Substitutions in a nanobody against a Bacillus lipoprotein

The target is the small peptidoglycan-associated lipoprotein from Bacillus.

Target sequence: MKPYLILVLVLFLLSSCSSEEKPMIQTDGVNLIFFTDDAHFEKEISYYDAILELRKTYPTLVNKMKVITPNDLDRLEEQLHVDEFPALLITNGNTIIFSVEGAAPKEEIINPVVQLLSSN

Starting nanobody, numbered sequentially along the chain: DVQLVESGGGLVHPGGSLRLSCAASGRTLFIKLMGWFRQAPGKDREFVAAIILIDGSTYYADSVQGRFTISRDNDKNSVYLQMNSLKPEDTAVYYCAADLNFDDDFTEDNFNYWGRGTQVTVSS

Co-folded model of the target and the binder:
Amino acid sequence: MKPYLILVLVLFLLSSCSSEEKPMIQTDGVNLIFFTDDAHFEKEISYYDAILELRKTYPTLVNKMKVITPNDLDRLEEQLHVDEFPALLITNGNTIIFSVEGAAPKEEIINPVVQLLSSN
Amino acid sequence: DVQLVESGGGLVHPGGSLRLSCAASGRTLFIKLMGWFRQAPGKDREFVAAIILIDGSTYYADSVQGRFTISRDNDKNSVYLQMNSLKPEDTAVYYCAADLNFDDDFTEDNFNYWGRGTQVTVSS
């Protein structure tokens, strides 16, 4: 049983001349999406530590990580239901595999990523 | 909580050179791309140049290609714009910008943080 709540709704809006925002879904392999808010730095310390540690082992994954701020979310809110910042999502293609949101210990952030990538 | 501070603007004659600097401070860990935009009076802000911080790859608007060079100093969290062969049409406020992601279209909406701008005036 996975304790994560998956609240991210990500849409491809490719069929029109969209001048509005689009959620970005990477179509190749496993990707990270980090939702970050400057106003809640103390909740984010474990996420920063986890991401820095993950970068040592998975530099390509972390260097490509999409970073979403609250300003980016204004146009995503109809399509995304994010209850709490910070949040880290793991996607594979168009599928959200894991999410963690809000204050969390570093291990709850790192371990799902390592488990997924080592079982790949 | 990222601050971008530009410097190096000024008045210069056509054909002259200037070097702009931009220093980033604060939560710089996730900045992937830094660059420059400019806005002439009565015009929209337009892309000038960008550099990917991890590998040094550079991108330029067609109007400045071959005349401007962007560079970085990751130890100082800084980027520089060397502007050579300046023309009156280069007159603008130049803004430093930082992007937490990198997209290849370089629209201003993709950049998360902005400096206050520095004036460059090219006039005889």

All structures and binding outcomes here are computed predictions, not measurements.

Q: The nanobody's F102, in CDR3, has no stable contact with the target. Is F102Y predicted to bind better, worse or the same as the starting sequence?

A: Better, and this mutant becomes the parent sequence. Y102 has no stable contact either. In CDR1, L29 gains target Y48, while R27 loses its links to target E44 and Y48 and its packing against D38. These shifts don't explain the gain.

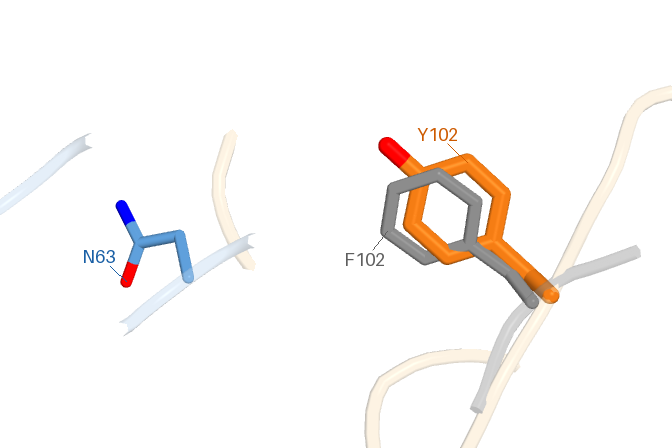
F102Y near target N63, with the old side chain gray, the new one orange and target residues blue. Only one of the repeated predictions is pictured each time, with dashes for its possible hydrogen bonds; a bond that most other predictions lack is treated as absent in the text.

Q: The nanobody's R27 hydrogen-bonds to target T36 and forms a salt bridge with D38. Is R27V a predicted gain, loss or neutral change?

A: A large loss, with no reliable binding pose. Valine can make neither polar bond, and this parent seems to depend on them.

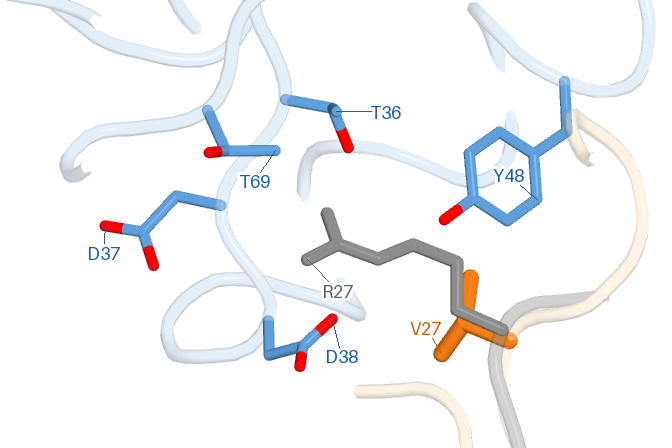
R27V laid onto the parent's pose, with target T36, D38 and Y48.

Q: The nanobody's L29 rests against the target's helical Y48 and L52. How does L29F change predicted binding?

A: It erodes it. F29 touches target I51, L52 and R55 but leaves Y48, although R27 recovers its bonds to E44 and Y48. The larger ring may fit awkwardly in this version of the loop.

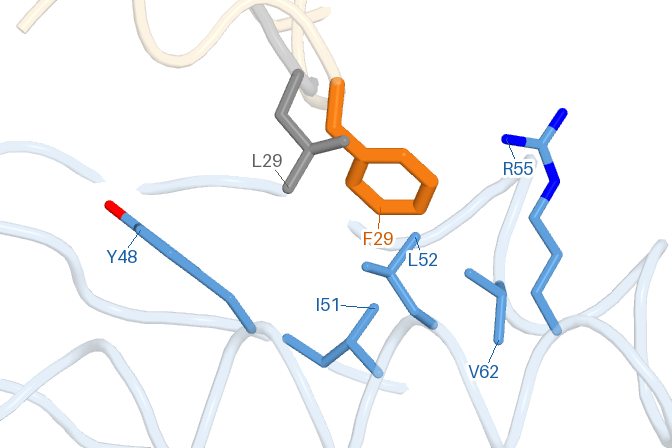
L29F with target Y48, I51, L52 and R55.

Q: Besides R27 and its polar bonds, the nanobody has F30 against target F34, Y48, I51, M65 and V67. Its N101 touches K66 and bonds to the V67 backbone, while D103 has no lasting contact. Does R27N/F30D/N101M/D103W weaken or strengthen the modelled grip?

A: It weakens it greatly, leaving no convincing pose. Putting aspartate in a hydrophobic patch is probably costly, but no single substitution can be blamed.

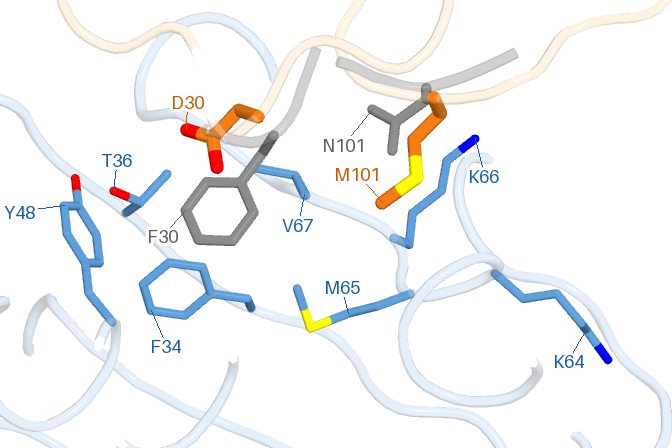
F30D and N101M laid onto the parent's pose, with target F34, Y48, M65 and V67.

Q: The nanobody's Y113, in CDR3, only grazes target T69. If we make Y113Q, do we lose predicted affinity?

A: Yes, it falls sharply, and no dependable pose emerges. So faint a contact doesn't explain this. The ring may help hold CDR3 in shape.

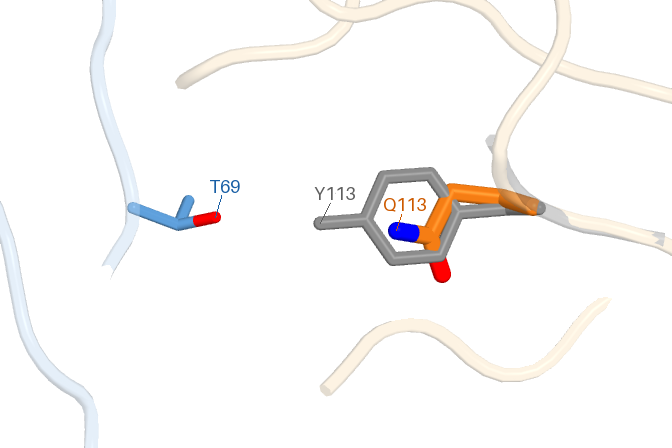
Y113Q laid onto the parent's pose, with target T69.

Q: In the nanobody, R27 holds target T36 and D38, F30 fills the hydrophobic patch, N101 bonds to V67 and D105 has no stable partner. Is R27S/F30Y/N101G/D105S predicted to be better, worse or the same as the parent sequence?

A: Far worse, with no trustworthy pose. Losing the salt bridge, burying a hydroxyl and loosening CDR3 with glycine could each contribute.

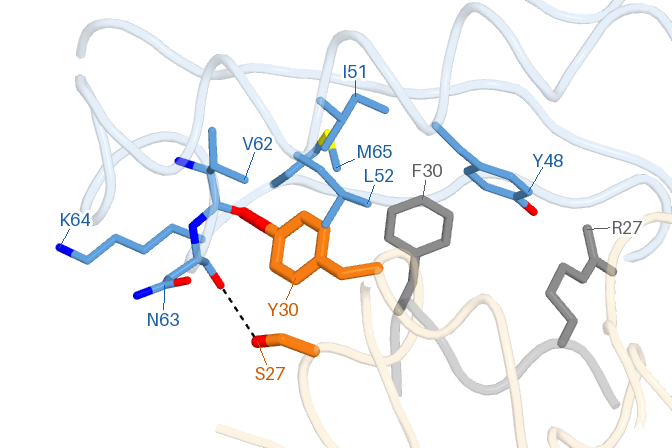
F30Y and R27S, with target Y48, I51, L52 and M65.

Q: R27N/L29W/L100Y/D105F replaces the nanobody's salt-bridging R27, the L29 on target Y48 and L52, the L100 on target V67, and the unengaged D105. Is the prediction gain, loss or neutral?

A: A large loss, and the mutant finds no clear pose. Bulky rings may crowd the leucine sites, though losing R27 could be enough in this parent.

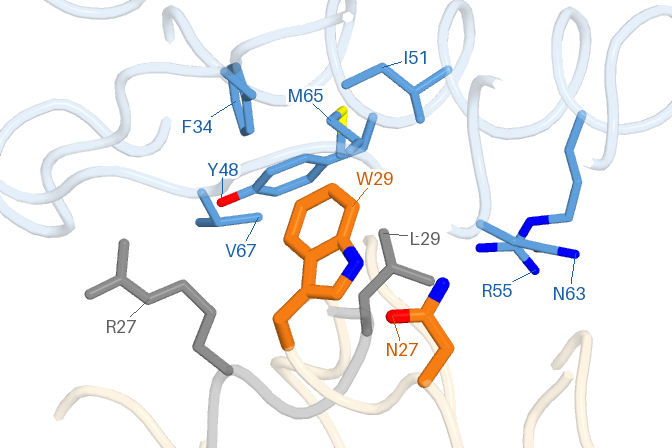
L29W and R27N, with target F34, Y48, I51 and R55.

Q: The nanobody's L29 lies on target Y48 and L52, and F30 on the patch around F34. In CDR3, T107 and D109 have no lasting contacts. What does L29F/F30L/T107I/D109E do to predicted binding?

A: It boosts it, giving a new parent sequence. F29 keeps target Y48 and L52, L30 touches only F34, I107 stays free, and E109 makes a backbone hydrogen bond to target R75. R27 regains E44 and Y48, and Y113 now hydrogen-bonds to target D38. Since L29F hurt alone, a smaller residue at 30 may make room for its ring, but the substitutions share the credit.

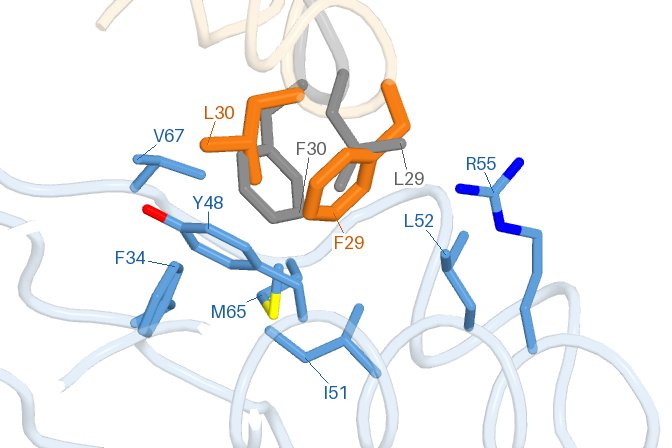
F30L and L29F, with target F34, Y48, I51 and L52.

Q: The nanobody's R27 now bonds to target T36, D38, E44 and Y48. Its L30 touches F34, I54 in CDR2 touches N63, and Y113 holds D38. Does R27Y/L30Y/I54G/Y113L weaken or strengthen the predicted grip?

A: It weakens it severely, and no credible pose remains. All three CDRs change together, so the cause is unclear, though removing Y113 has been costly before.

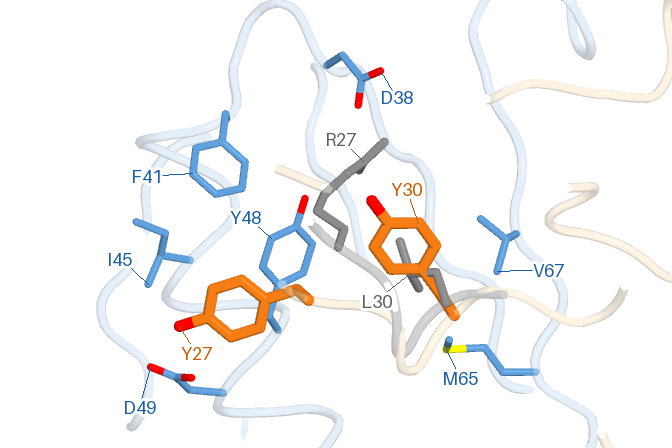
R27Y and L30Y, with target D38, F41, Y48 and M65.

Q: The nanobody's F29 sits on target Y48 and L52. If we revert it with F29L, do we lose predicted affinity?

A: No, it is about the same, and the parent keeps F29. L29 covers target Y48, I51 and L52, while L30 picks up T36 and Y48 and R27 reaches F41. Either hydrophobic side chain seems to serve here, so the preceding gain probably did not require F29.

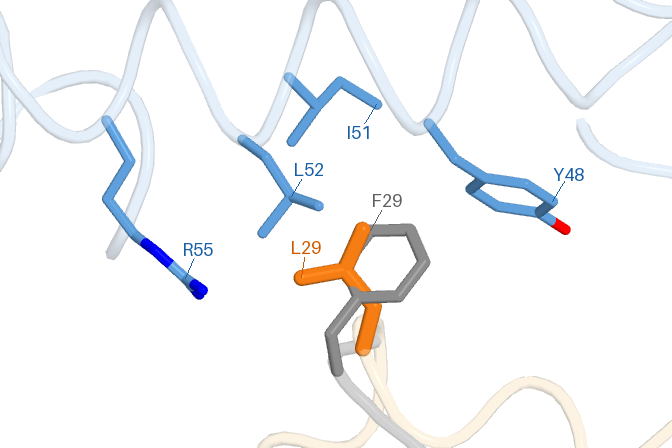
F29L with target Y48, I51, L52 and R55.

Q: The nanobody's Y113 leans on target D38 and hydrogen-bonds to it. Is Y113W predicted to bind better, worse or the same?

A: Far worse, without a reliable pose. Tryptophan is aromatic too, but larger and without the hydroxyl. Together with Y113Q, this suggests that tyrosine's particular shape matters.

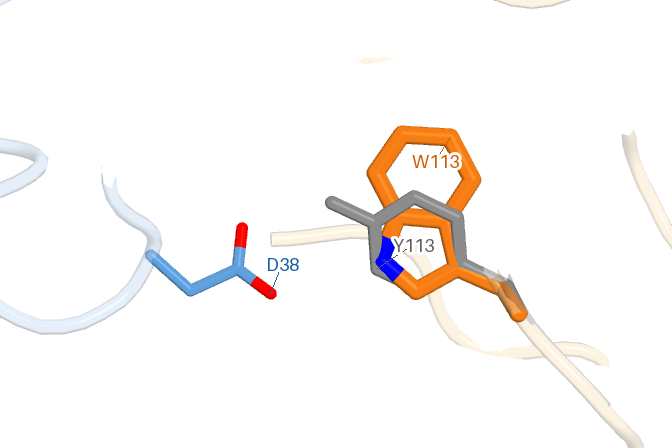
Y113W laid onto the parent's pose, with target D38.

Q: The nanobody's R27 has salt bridges to target D38 and E44 and hydrogen bonds to T36 and Y48. On this parent sequence, is R27V a predicted gain, loss or neutral change?

A: A gain, and it is carried forward. V27 simply nestles against target Y48. The same substitution was very damaging earlier, so context matters. Perhaps with Y113 holding D38 the arginine is dispensable, and a compact hydrophobic residue suits the reshaped CDR1.

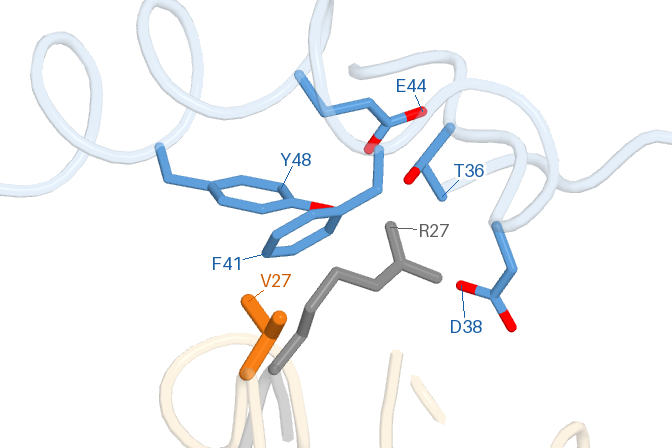
R27V with target T36, D38, E44 and Y48.

Q: The nanobody's F29 now spans target Y48, I51 and L52. Briefly, how does F29I change predicted binding?

A: It erodes it badly, leaving no convincing pose. Leucine was tolerated in the previous parent, so hydrophobicity alone seems insufficient. Isoleucine branches next to the backbone, which may distort the loop.

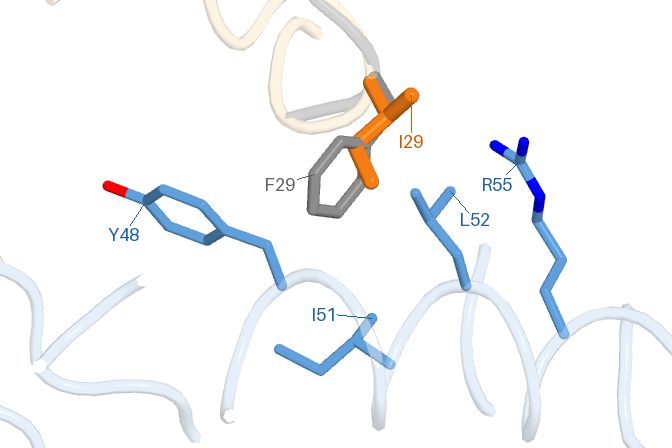
F29I laid onto the parent's pose, with target Y48, I51 and L52.

Q: In the current nanobody, V27 touches target Y48, I54 touches N63, Y102 hydrogen-bonds to the N63 backbone and N112 to D72. Does V27R/I54S/Y102L/N112D weaken or strengthen the modelled grip?

A: It weakens it greatly. R27 restores its polar network, but S54 and L102 only brush target N63, and D112 puts a negative charge beside D72. N101 and Y113 also lose packing on target V67 and D38. Repulsion and a looser hold on N63 are plausible causes, though neither is isolated.

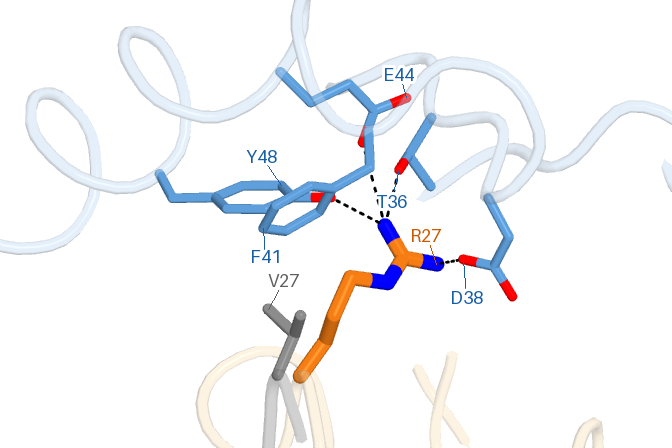
V27R with target T36, D38, E44 and Y48.

Q: The nanobody's V27 and F29 lie on the target's Y48 helix, L100 touches V67, and Y102 bonds to N63. If we make V27I/F29L/L100S/Y102E, do we lose predicted affinity?

A: Yes, it falls steeply. I27 adds target F41, L29 keeps Y48 and L52, and S100 still touches V67. However, E102 has no stable contact, N101 stops packing on V67, and Y113 lets go of D38. The damage may lie mainly in CDR3.

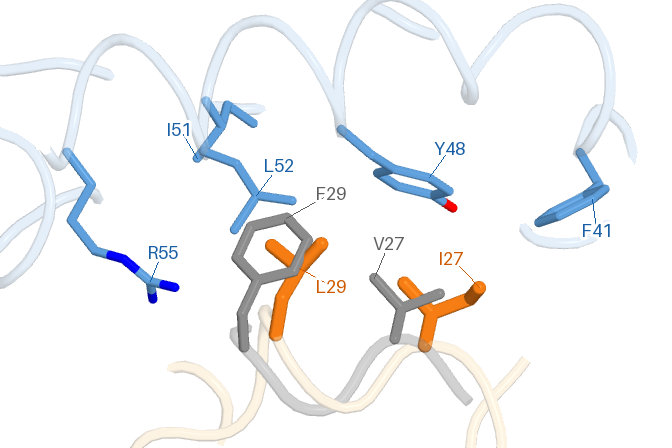
F29L and V27I, with target F41, Y48, I51 and L52.

Q: The nanobody's F29 covers the target helix, K32 and Y102 bond to the backbone of target M65 and N63, and Y113 holds D38. Is F29M/K32T/Y102V/Y113N predicted to be better, worse or the same as the parent sequence?

A: Far worse, with no dependable pose. Several hydrogen-bonding side chains go at once, so their separate costs are unknown.

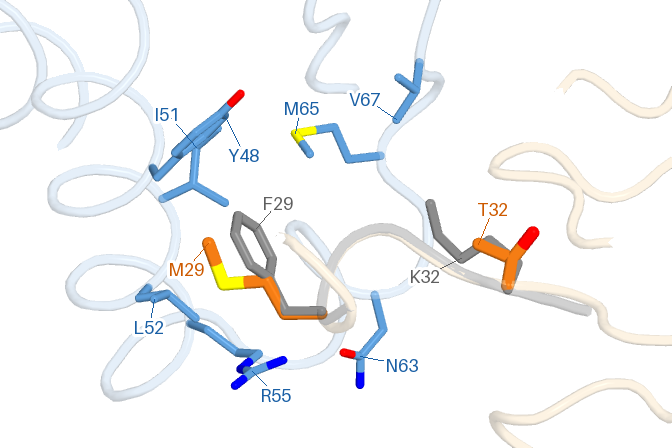
F29M and K32T laid onto the parent's pose, with target Y48, L52, N63 and M65.

The best design carries R27V/L29F/F30L/F102Y/T107I/D109E. It has a confidently modelled interface and is predicted to bind far better than the start.

Final sequence: DVQLVESGGGLVHPGGSLRLSCAASGVTFLIKLMGWFRQAPGKDREFVAAIILIDGSTYYADSVQGRFTISRDNDKNSVYLQMNSLKPEDTAVYYCAADLNYDDDFIEENFNYWGRGTQVTVSS

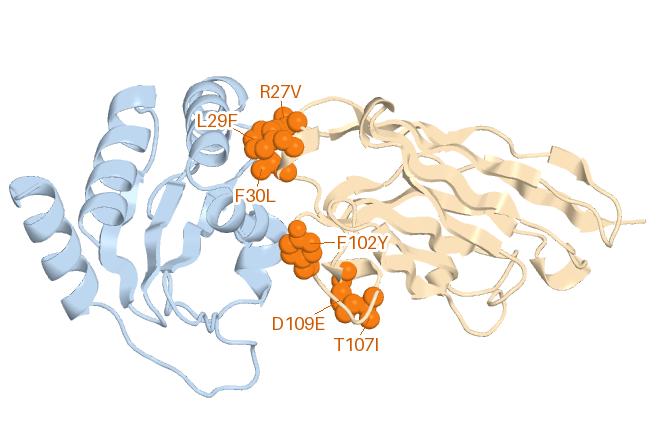
The final complex, with the target pale blue, the nanobody pale orange and substituted side chains as orange spheres.

The predictions favor a hydrophobic CDR1 against the target's Y48, I51, L52 and F34. That means phenylalanine or possibly leucine at nanobody position 29, leucine at 30, and valine at 27 once the other substitutions are present. The best design also keeps I54 on target N63 and L100 on V67. Around these contacts sit hydrogen bonds: nanobody K32, N101 and Y102 to the backbone of target M65, V67 and N63, N112 to D72, and Y113 to D38.

The predictions most clearly disfavor replacing nanobody Y113 or putting isoleucine at 29. On weaker evidence from combined substitutions, they also argue against acidic residues facing the hydrophobic patch or target D72, and against giving up Y102. Extra salt bridges do not guarantee a better prediction, and a substitution that fails in one parent sequence can help in another.